Improving a nanobody against a DUF5615 protein, one substitution at a time

The target is a DUF5615 domain-containing protein from Alphaproteobacteria, and the sequence used here may represent just one domain of it.

Target sequence: MTARLLVDQCVSRTLVEPIFSPLADVLFVWDAARNAVDEDVLALACAEDRILMTEDFDFGRLIFGDRLPAPPGLIHLVLEGMSRREREERLFAHAVGLLARAQDRFVVISKDAIRARRLR

The site combines a helical stretch, which includes Arg61, Phe64 and Asp66, with strands bearing Phe106, Val108, Arg115 and Arg117. Loops add Phe57, Val78, Glu80 and Asp112. The surface thus mixes nonpolar side chains with charges of both signs.

The binder is a nanobody of 123 residues that meets this site with its three variable loops, CDR1, CDR2 and CDR3. Residues are numbered sequentially along each chain, without an antibody numbering scheme.

Starting nanobody: QVQLVETGGGLVQAGGSLRLSCAASGSTFRILSMGWFRQAPGKEREFVATIELVDDSTYYADSVKGRFTISRDNGKNMVYLQMHSLKPEDTAIYYCAASAHLGLVDPKYFDYWGQGTQVTVSS

Modelled complex:
């Protein structure tokens, strides 16, 4: 089964498209719902049955704090302080694993760690 | 908005044990993780242990694994750090911290901080 991914507007398309489009059915919020607010991005991920990829810190609060419906998975990119080359290398090295681990999970990938917990 | 109060610090002999407590009050509904950080004289504040309140997932700095245990009790308002086999190198001000984020241990991602409690381990 091919993973289905929704990429939030805050995520660099030129960074993630070459890495993830060969591995997944990727939809960009830029194309589907330009300028959507976080709640609408979350609702789109749920309606499209797509793992949400984002750099925005608010989604944890929306799902766990505000109890909005969770998408099929969530990948939170925390790449602050990394060069473009470092970001490319790290995402390329982990892309397959991230897609697999994000099924029904909230996954955080940072410079030094990948951490996951239940989404539900 | 959120107040964090640490208790349980003090002076202890090397090899000894100590238990730190952190009480959270105020608008705690946004807190998704809590943890302990420490700062020794002349050093930067460093990660010790965190617990994610959604599923009790825990993370430890390598220097404390097997010696320290983070836990919580009765919901998400009290967090504990049980310290065993204490070493002089553990001497520091220990801070309770809270975050609206998951999966992060860098101090810059923690939004709320306590005043700190001194732990001194004598040889």
């Amino acid at each position: 089964m091919t993973a289905r991914l929704l990429v939030d507007q805050c995520v660099s398309r030129t960074l993630v498209e070459p890495i993830f489009s060969p591995l997944a059915d990727v939809l960009f919020v830029w194309d589907a719902a330009r300028n959507a607010v976080d709640e609408d991005v979350l609702a789109l991920a749920c309606a499209e049955d797509r793992i949400l990829m984002t750099e925005d810190f608010d989604f944890g609060r929306l799902i766990f704090g505000d109890r909005l419906p969770a998408p099929p998975g969530l990948i939170h990119l925390v790449l602050e302080g990394m060069s473009r080359r470092e970001r490319e290398e790290r995402l390329f090295a982990h892309a397959v694993g991230l897609l697999a681990r994000a099924q029904d999970r909230f996954v955080v990938i940072s410079k030094d760690a990948i951490r996951a917990r239940r989404l539900r | 908005q959120v107040q964090l109060v640490e208790t349980g610090g003090g002076l202890v002999q090397a090899g000894g044990s100590l238990r730190l407590s952190c009480a959270a009050s105020g608008s705690t509904f946004r807190i998704l993780s809590m943890g302990w950080f420490r700062q020794a004289p002349g050093k930067e504040r460093e990660f010790v242990a965190t617990i994610e309140l959604v599923d009790d997932s825990t993370y430890y700095a390598d220097s404390v694994k097997g010696r320290f245990t983070i836990s919580r009790d009765n919901g998400k308002n009290m967090v504990y750090l049980q310290m065993h086999s204490l070493k002089p190198e553990d001497t520091a001000i220990y801070y309770c911290a809270a975050s609206a984020h998951l999966g992060l241990v860098d101090p810059k991602y923690f939004d709320y901080w306590g005043q700190g409690t001194q732990v001194t381990v004598s040889s």

Nothing here has been measured: every structure and every effect on binding comes from a computer prediction. Each candidate makes one substitution in the best design so far and is compared with it.

The first candidate, Arg30Tyr in CDR1, is a poorer predicted binder than the starting design. The original arginine lies against the target's Arg61. Tyrosine removes a positive charge from that pairing, yet the variant cannot be placed reliably on the target, and the old contact does not explain why.

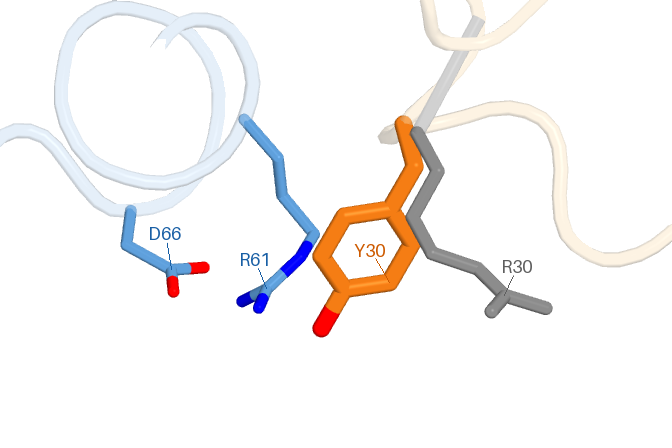
Arg30Tyr laid onto the earlier design's pose near Arg61 and Asp66, with the old side chain gray, the new one orange and target residues blue. Here and below, any dashes link polar atoms that lie close in one sampled model; the discussion ignores those that don't recur across predictions.

His101Arg, in CDR3, comes out behind in the prediction. The histidine rests against the target's Phe57, and with arginine the complex has no dependable pose. A compact ring may suit this aromatic neighbor better than a long, charged chain.

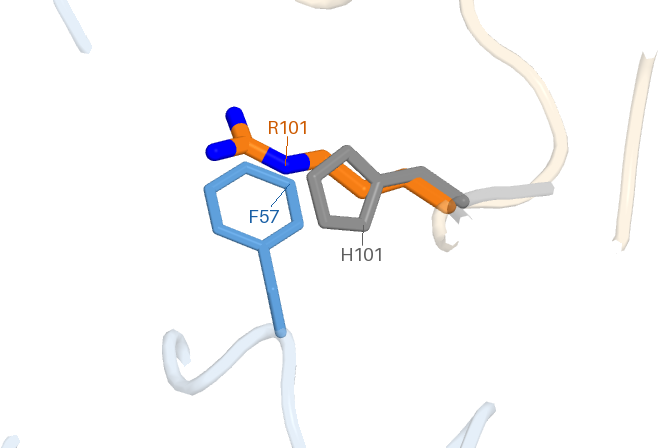
His101Arg beside the target's Phe57.

With Tyr109Ser, also in CDR3, the nanobody is a poorer predicted binder. Tyrosine does two jobs, covering the target's Phe57 and Val78 while hydrogen bonding to Glu80. Serine keeps a hydroxyl but probably lacks the reach for either job, and the binding arrangement becomes uncertain.

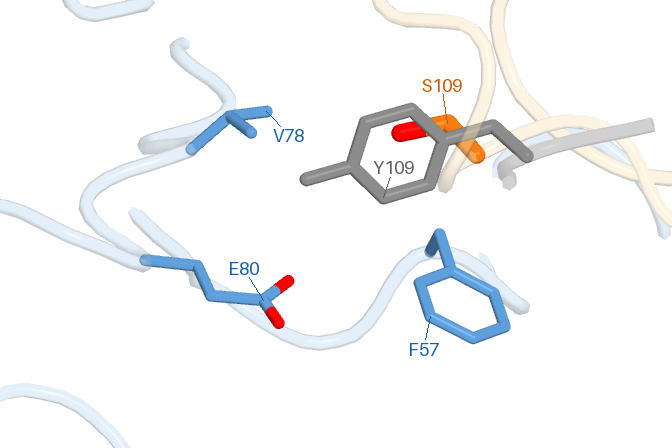
Tyr109Ser with the target's Phe57, Val78 and Glu80.

Leu104Ile comes out behind in the prediction. This CDR3 leucine sits among the target's Phe57, Val78 and Val108. Isoleucine is just as large and nonpolar but branches closer to the backbone, and it yields no trustworthy pose. The patch seems to select for shape as well as greasiness.

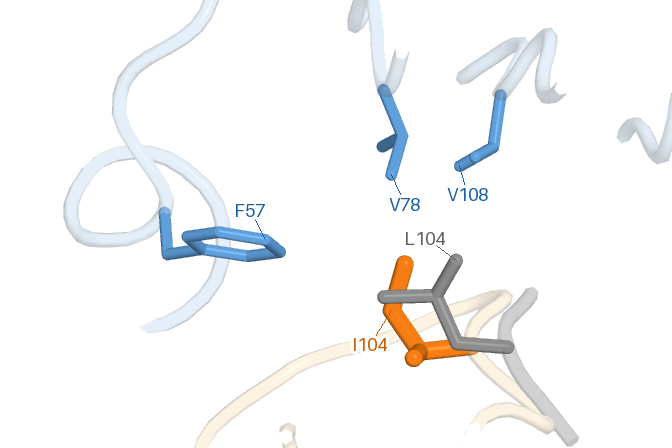
Leu104Ile among the target's Phe57, Val78 and Val108.

Asp106Glu, in CDR3, makes a far better predicted binder. Neither the aspartate nor the longer glutamate touches the target consistently, so the contact changes all lie elsewhere. The binder's Asp55 gains a hydrogen bond to the backbone of the target's Arg118, and its Arg30 comes close to the like charge of Arg61. Meanwhile, its Tyr59 loses a hydrogen bond to Arg117 and its Tyr109 loses contact with Val78. These mixed changes do not explain so large a gain, though the loop may be settling differently. Glu106 is carried forward.

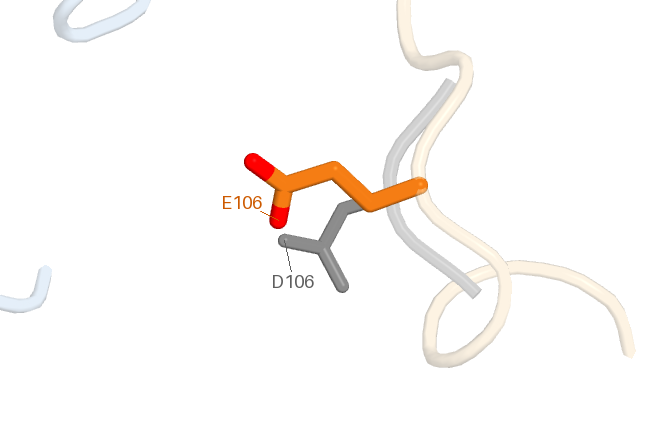
Asp106Glu, with no target residue close enough to be drawn.

Made on the Glu106 design, His101Arg comes out far behind in the prediction. The histidine again lies against the target's Phe57, and arginine again leaves the pose unresolved. The same direction in two backgrounds strengthens the inference that arginine fits poorly here.

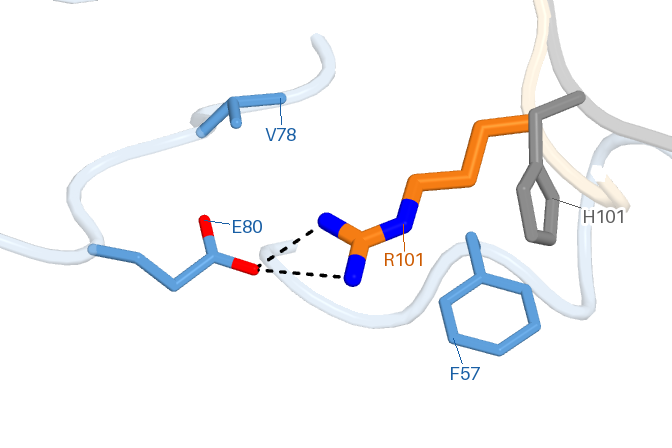
His101Arg near the target's Phe57, Val78 and Glu80.

Val105Thr, in CDR3, finishes about level with the best design so far in the prediction. Valine leans on the target's Arg115, whereas threonine, similar in shape but more polar, only grazes it. The binder's Val54 and Asp55 lose their hydrogen bonds to Arg118, and its Glu106 approaches the like charge of Asp112. The level result suggests that the lost contacts are not decisive. Valine stays.

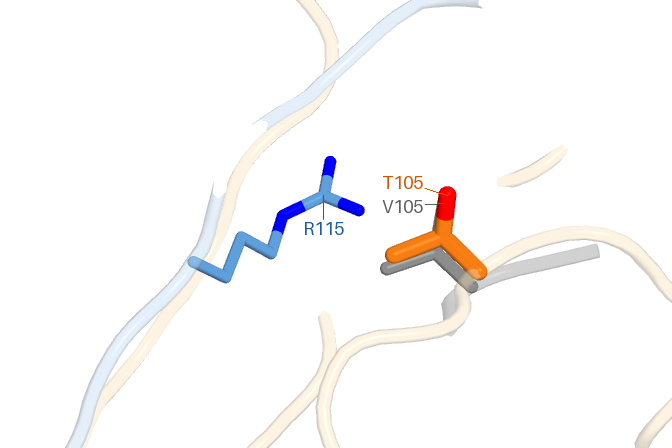
Val105Thr beside the target's Arg115.

The CDR2 substitution Tyr59His gives a poorer predicted binder. Both rings lie against the target's Arg115, and the only change elsewhere is that the binder's Glu106 nears Asp112. That approach also occurs with Val105Thr at no evident cost, so a likelier reason is that the smaller ring covers the arginine less well.

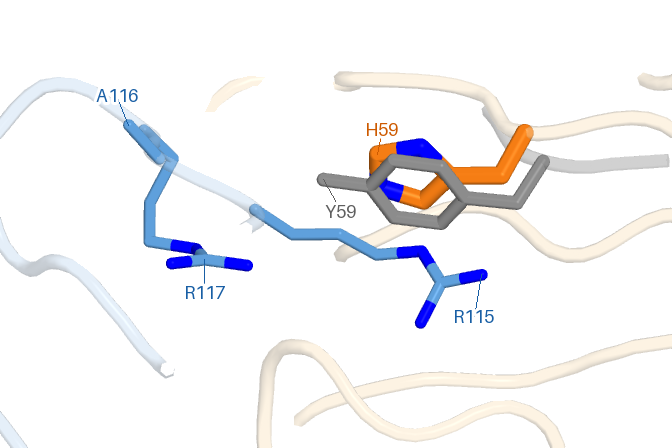
Tyr59His with the target's Arg115, Ala116 and Arg117.

Gly103Pro, in CDR3, falls far behind in the prediction. The glycine hydrogen bonds through its backbone to the target's Arg115, and the proline variant finds no convincing pose. Proline adds bulk, restricts the backbone and lacks an amide hydrogen, any of which could disturb this close approach.

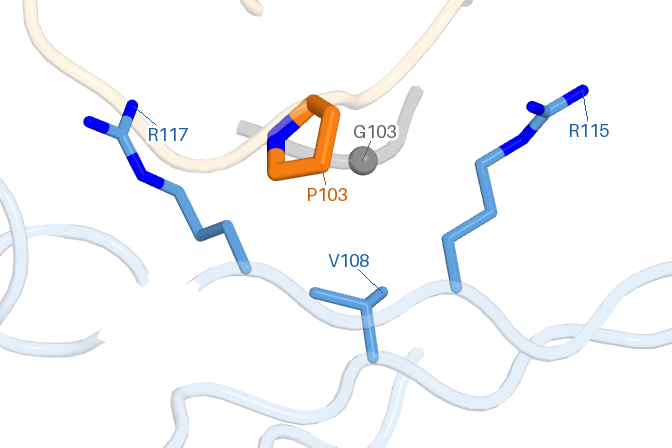
Gly103Pro near the target's Val108, Arg115 and Arg117.

Next door, Leu102Met produces a much poorer predicted binder. The leucine nestles against the target's Phe64, Phe106 and Arg117. Methionine is also nonpolar, but with it the nanobody's placement is unreliable. Its flexible, unbranched chain may fill the space less snugly.

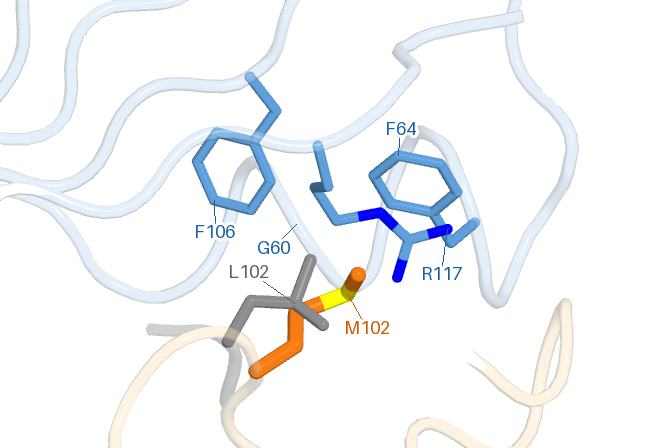
Leu102Met among the target's Gly60, Phe64, Phe106 and Arg117.

Arg30Tyr, now made on the Glu106 design, comes out ahead in the prediction. Here the arginine touches the target's Arg61, with the two positive charges close together. Tyrosine keeps that contact without the repulsion, extends to Gly65 and Asp66, and hydrogen bonds to Asp66. Elsewhere, the binder's Tyr109 regains Val78 and its Glu106 nears Asp112. Relief of the repulsion and the new hydrogen bond plausibly supply the gain, but only in this background, since the same substitution falls behind when position 106 is aspartate. A rejected substitution can deserve another try once the design has changed. Tyr30 is kept.

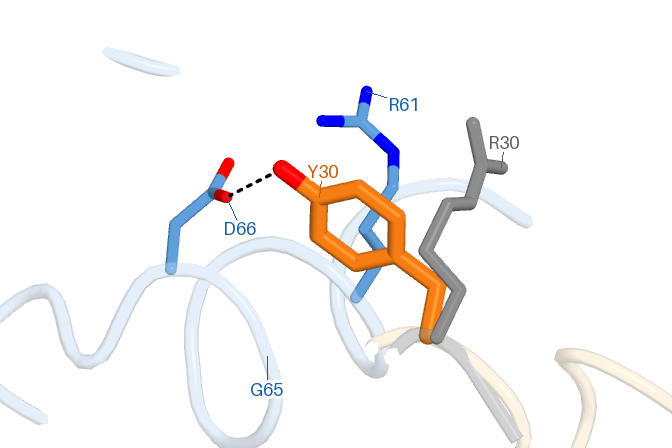
Arg30Tyr with the target's Arg61, Gly65 and Asp66.

Leu32Met, in CDR1, is a far poorer predicted binder. The leucine sits against the target's Gly60, where the lack of a side chain lets a neighbor come close to the helix. Methionine gives no settled pose, perhaps because its longer chain fits that surface badly.

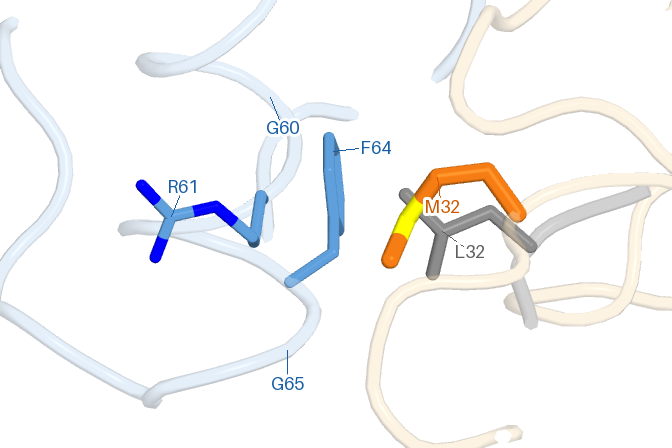
Leu32Met near the target's Gly60, Arg61, Phe64 and Gly65.

Phe29Lys, also in CDR1, comes out ahead in the prediction. The phenylalanine rests on the target's Gly65, while lysine forms a salt bridge with Asp66. At this spot, pairing opposite charges appears to be worth more than laying a ring over the helix. Lys29 joins Tyr30 and Glu106 in the best design so far.

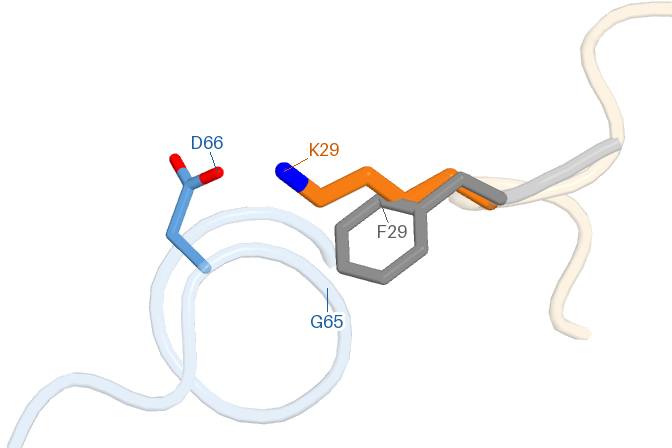
Phe29Lys beside the target's Gly65 and Asp66.

With Gly103Trp, the nanobody becomes a much poorer predicted binder. Glycine's backbone hydrogen bond to the target's Arg115 gives way to a complex with no reliable arrangement. Tryptophan has the amide hydrogen that proline lacks, so the shared problem is more likely a shortage of room or a backbone shape that needs glycine.

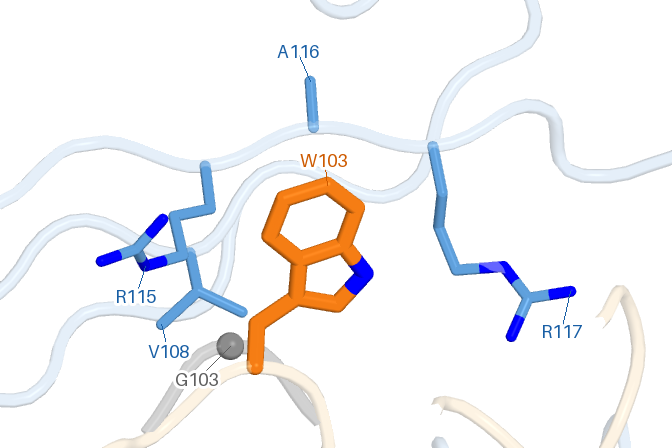
Gly103Trp near the target's Val108, Arg115, Ala116 and Arg117.

Ser57Trp, in CDR2, lands far behind in the prediction. The serine only brushes the target's Ala116 and Arg117, whereas tryptophan lies against Arg117. The binder's Asp55 trades its packing against Arg117 for a salt bridge, and its Glu106 moves away from Asp112. These changes look favorable and do not explain the loss, a reminder that added contacts need not improve a design.

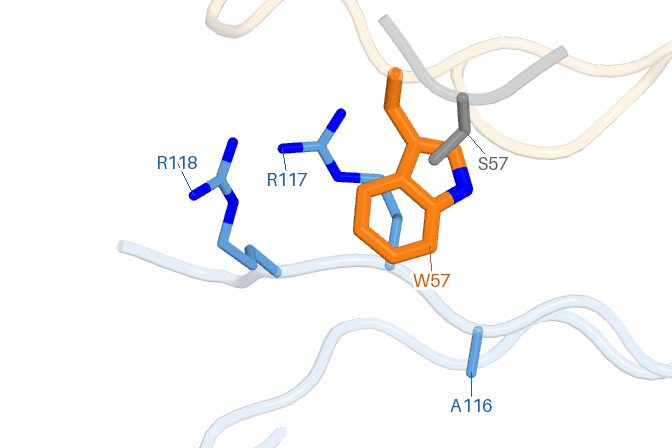
Ser57Trp with the target's Ala116, Arg117 and Arg118.

Leu32Arg is a far poorer predicted binder. In the best design so far, the leucine touches the target's Gly60 and Phe64, and with arginine the pose is in doubt. A charge may be unwelcome there, but neutral methionine also does badly, which points to leucine's compact, branched shape as the common factor.

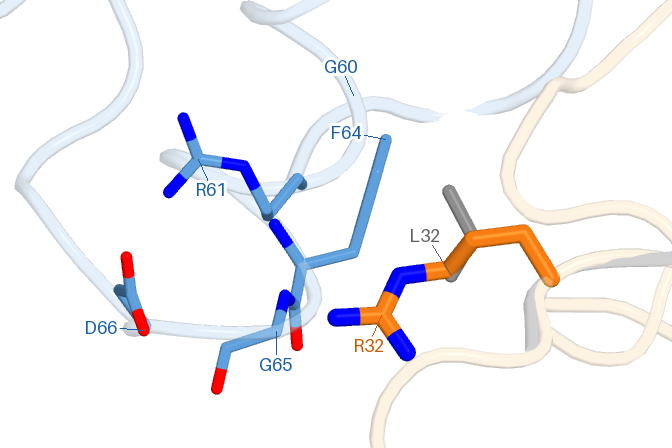
Leu32Arg laid onto the earlier design's pose near the target's Gly60, Arg61, Phe64, Gly65 and Asp66.

The best design overall carries Phe29Lys, Arg30Tyr and Asp106Glu. It is a far better predicted binder than the starting nanobody, and its interface is modelled with confidence.

Final nanobody: QVQLVETGGGLVQAGGSLRLSCAASGSTKYILSMGWFRQAPGKEREFVATIELVDDSTYYADSVKGRFTISRDNGKNMVYLQMHSLKPEDTAIYYCAASAHLGLVEPKYFDYWGQGTQVTVSS

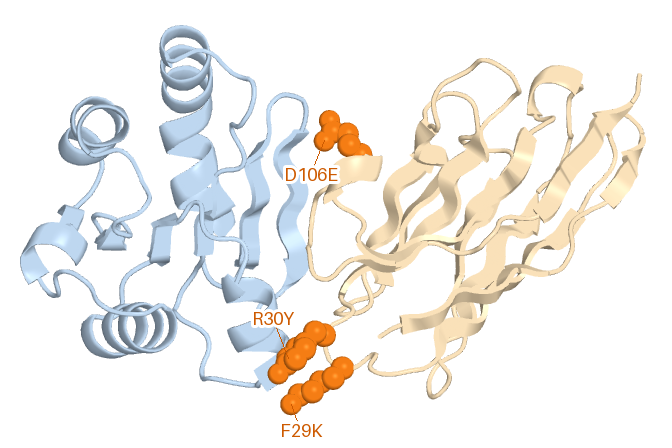
The whole final complex, with the target pale blue, the binder pale orange and the side chains that differ from the start as orange spheres.

Against this target, the predictions favor a closely fitted nonpolar center. The binder's Leu32 and Leu102 meet the target's Phe64, while its His101, Leu104 and Tyr109 gather around Phe57. Position 103 favors glycine, whose backbone bonds to the target's Arg115, and position 59 favors tyrosine over histidine against that same arginine. Position 105 accepts valine or threonine.

Around this center, the predictions favor polar partners matched to the target's charges. The binder's Lys29 and Tyr30 both engage Asp66, the tyrosine helping once Glu106 is present. Glutamate is preferred to aspartate at 106 for reasons the contacts leave open. The binder's Glu52 forms a salt bridge with Arg117 and its Lys108 with Glu80, although neither is tested by substitution.

The predictions argue against arginine at binder positions 32 and 101, proline or tryptophan at 103, tryptophan at 57 and serine in place of Tyr109. They also discourage even mild-looking swaps of the three interface leucines, where exact shape seems to matter as much as nonpolar character.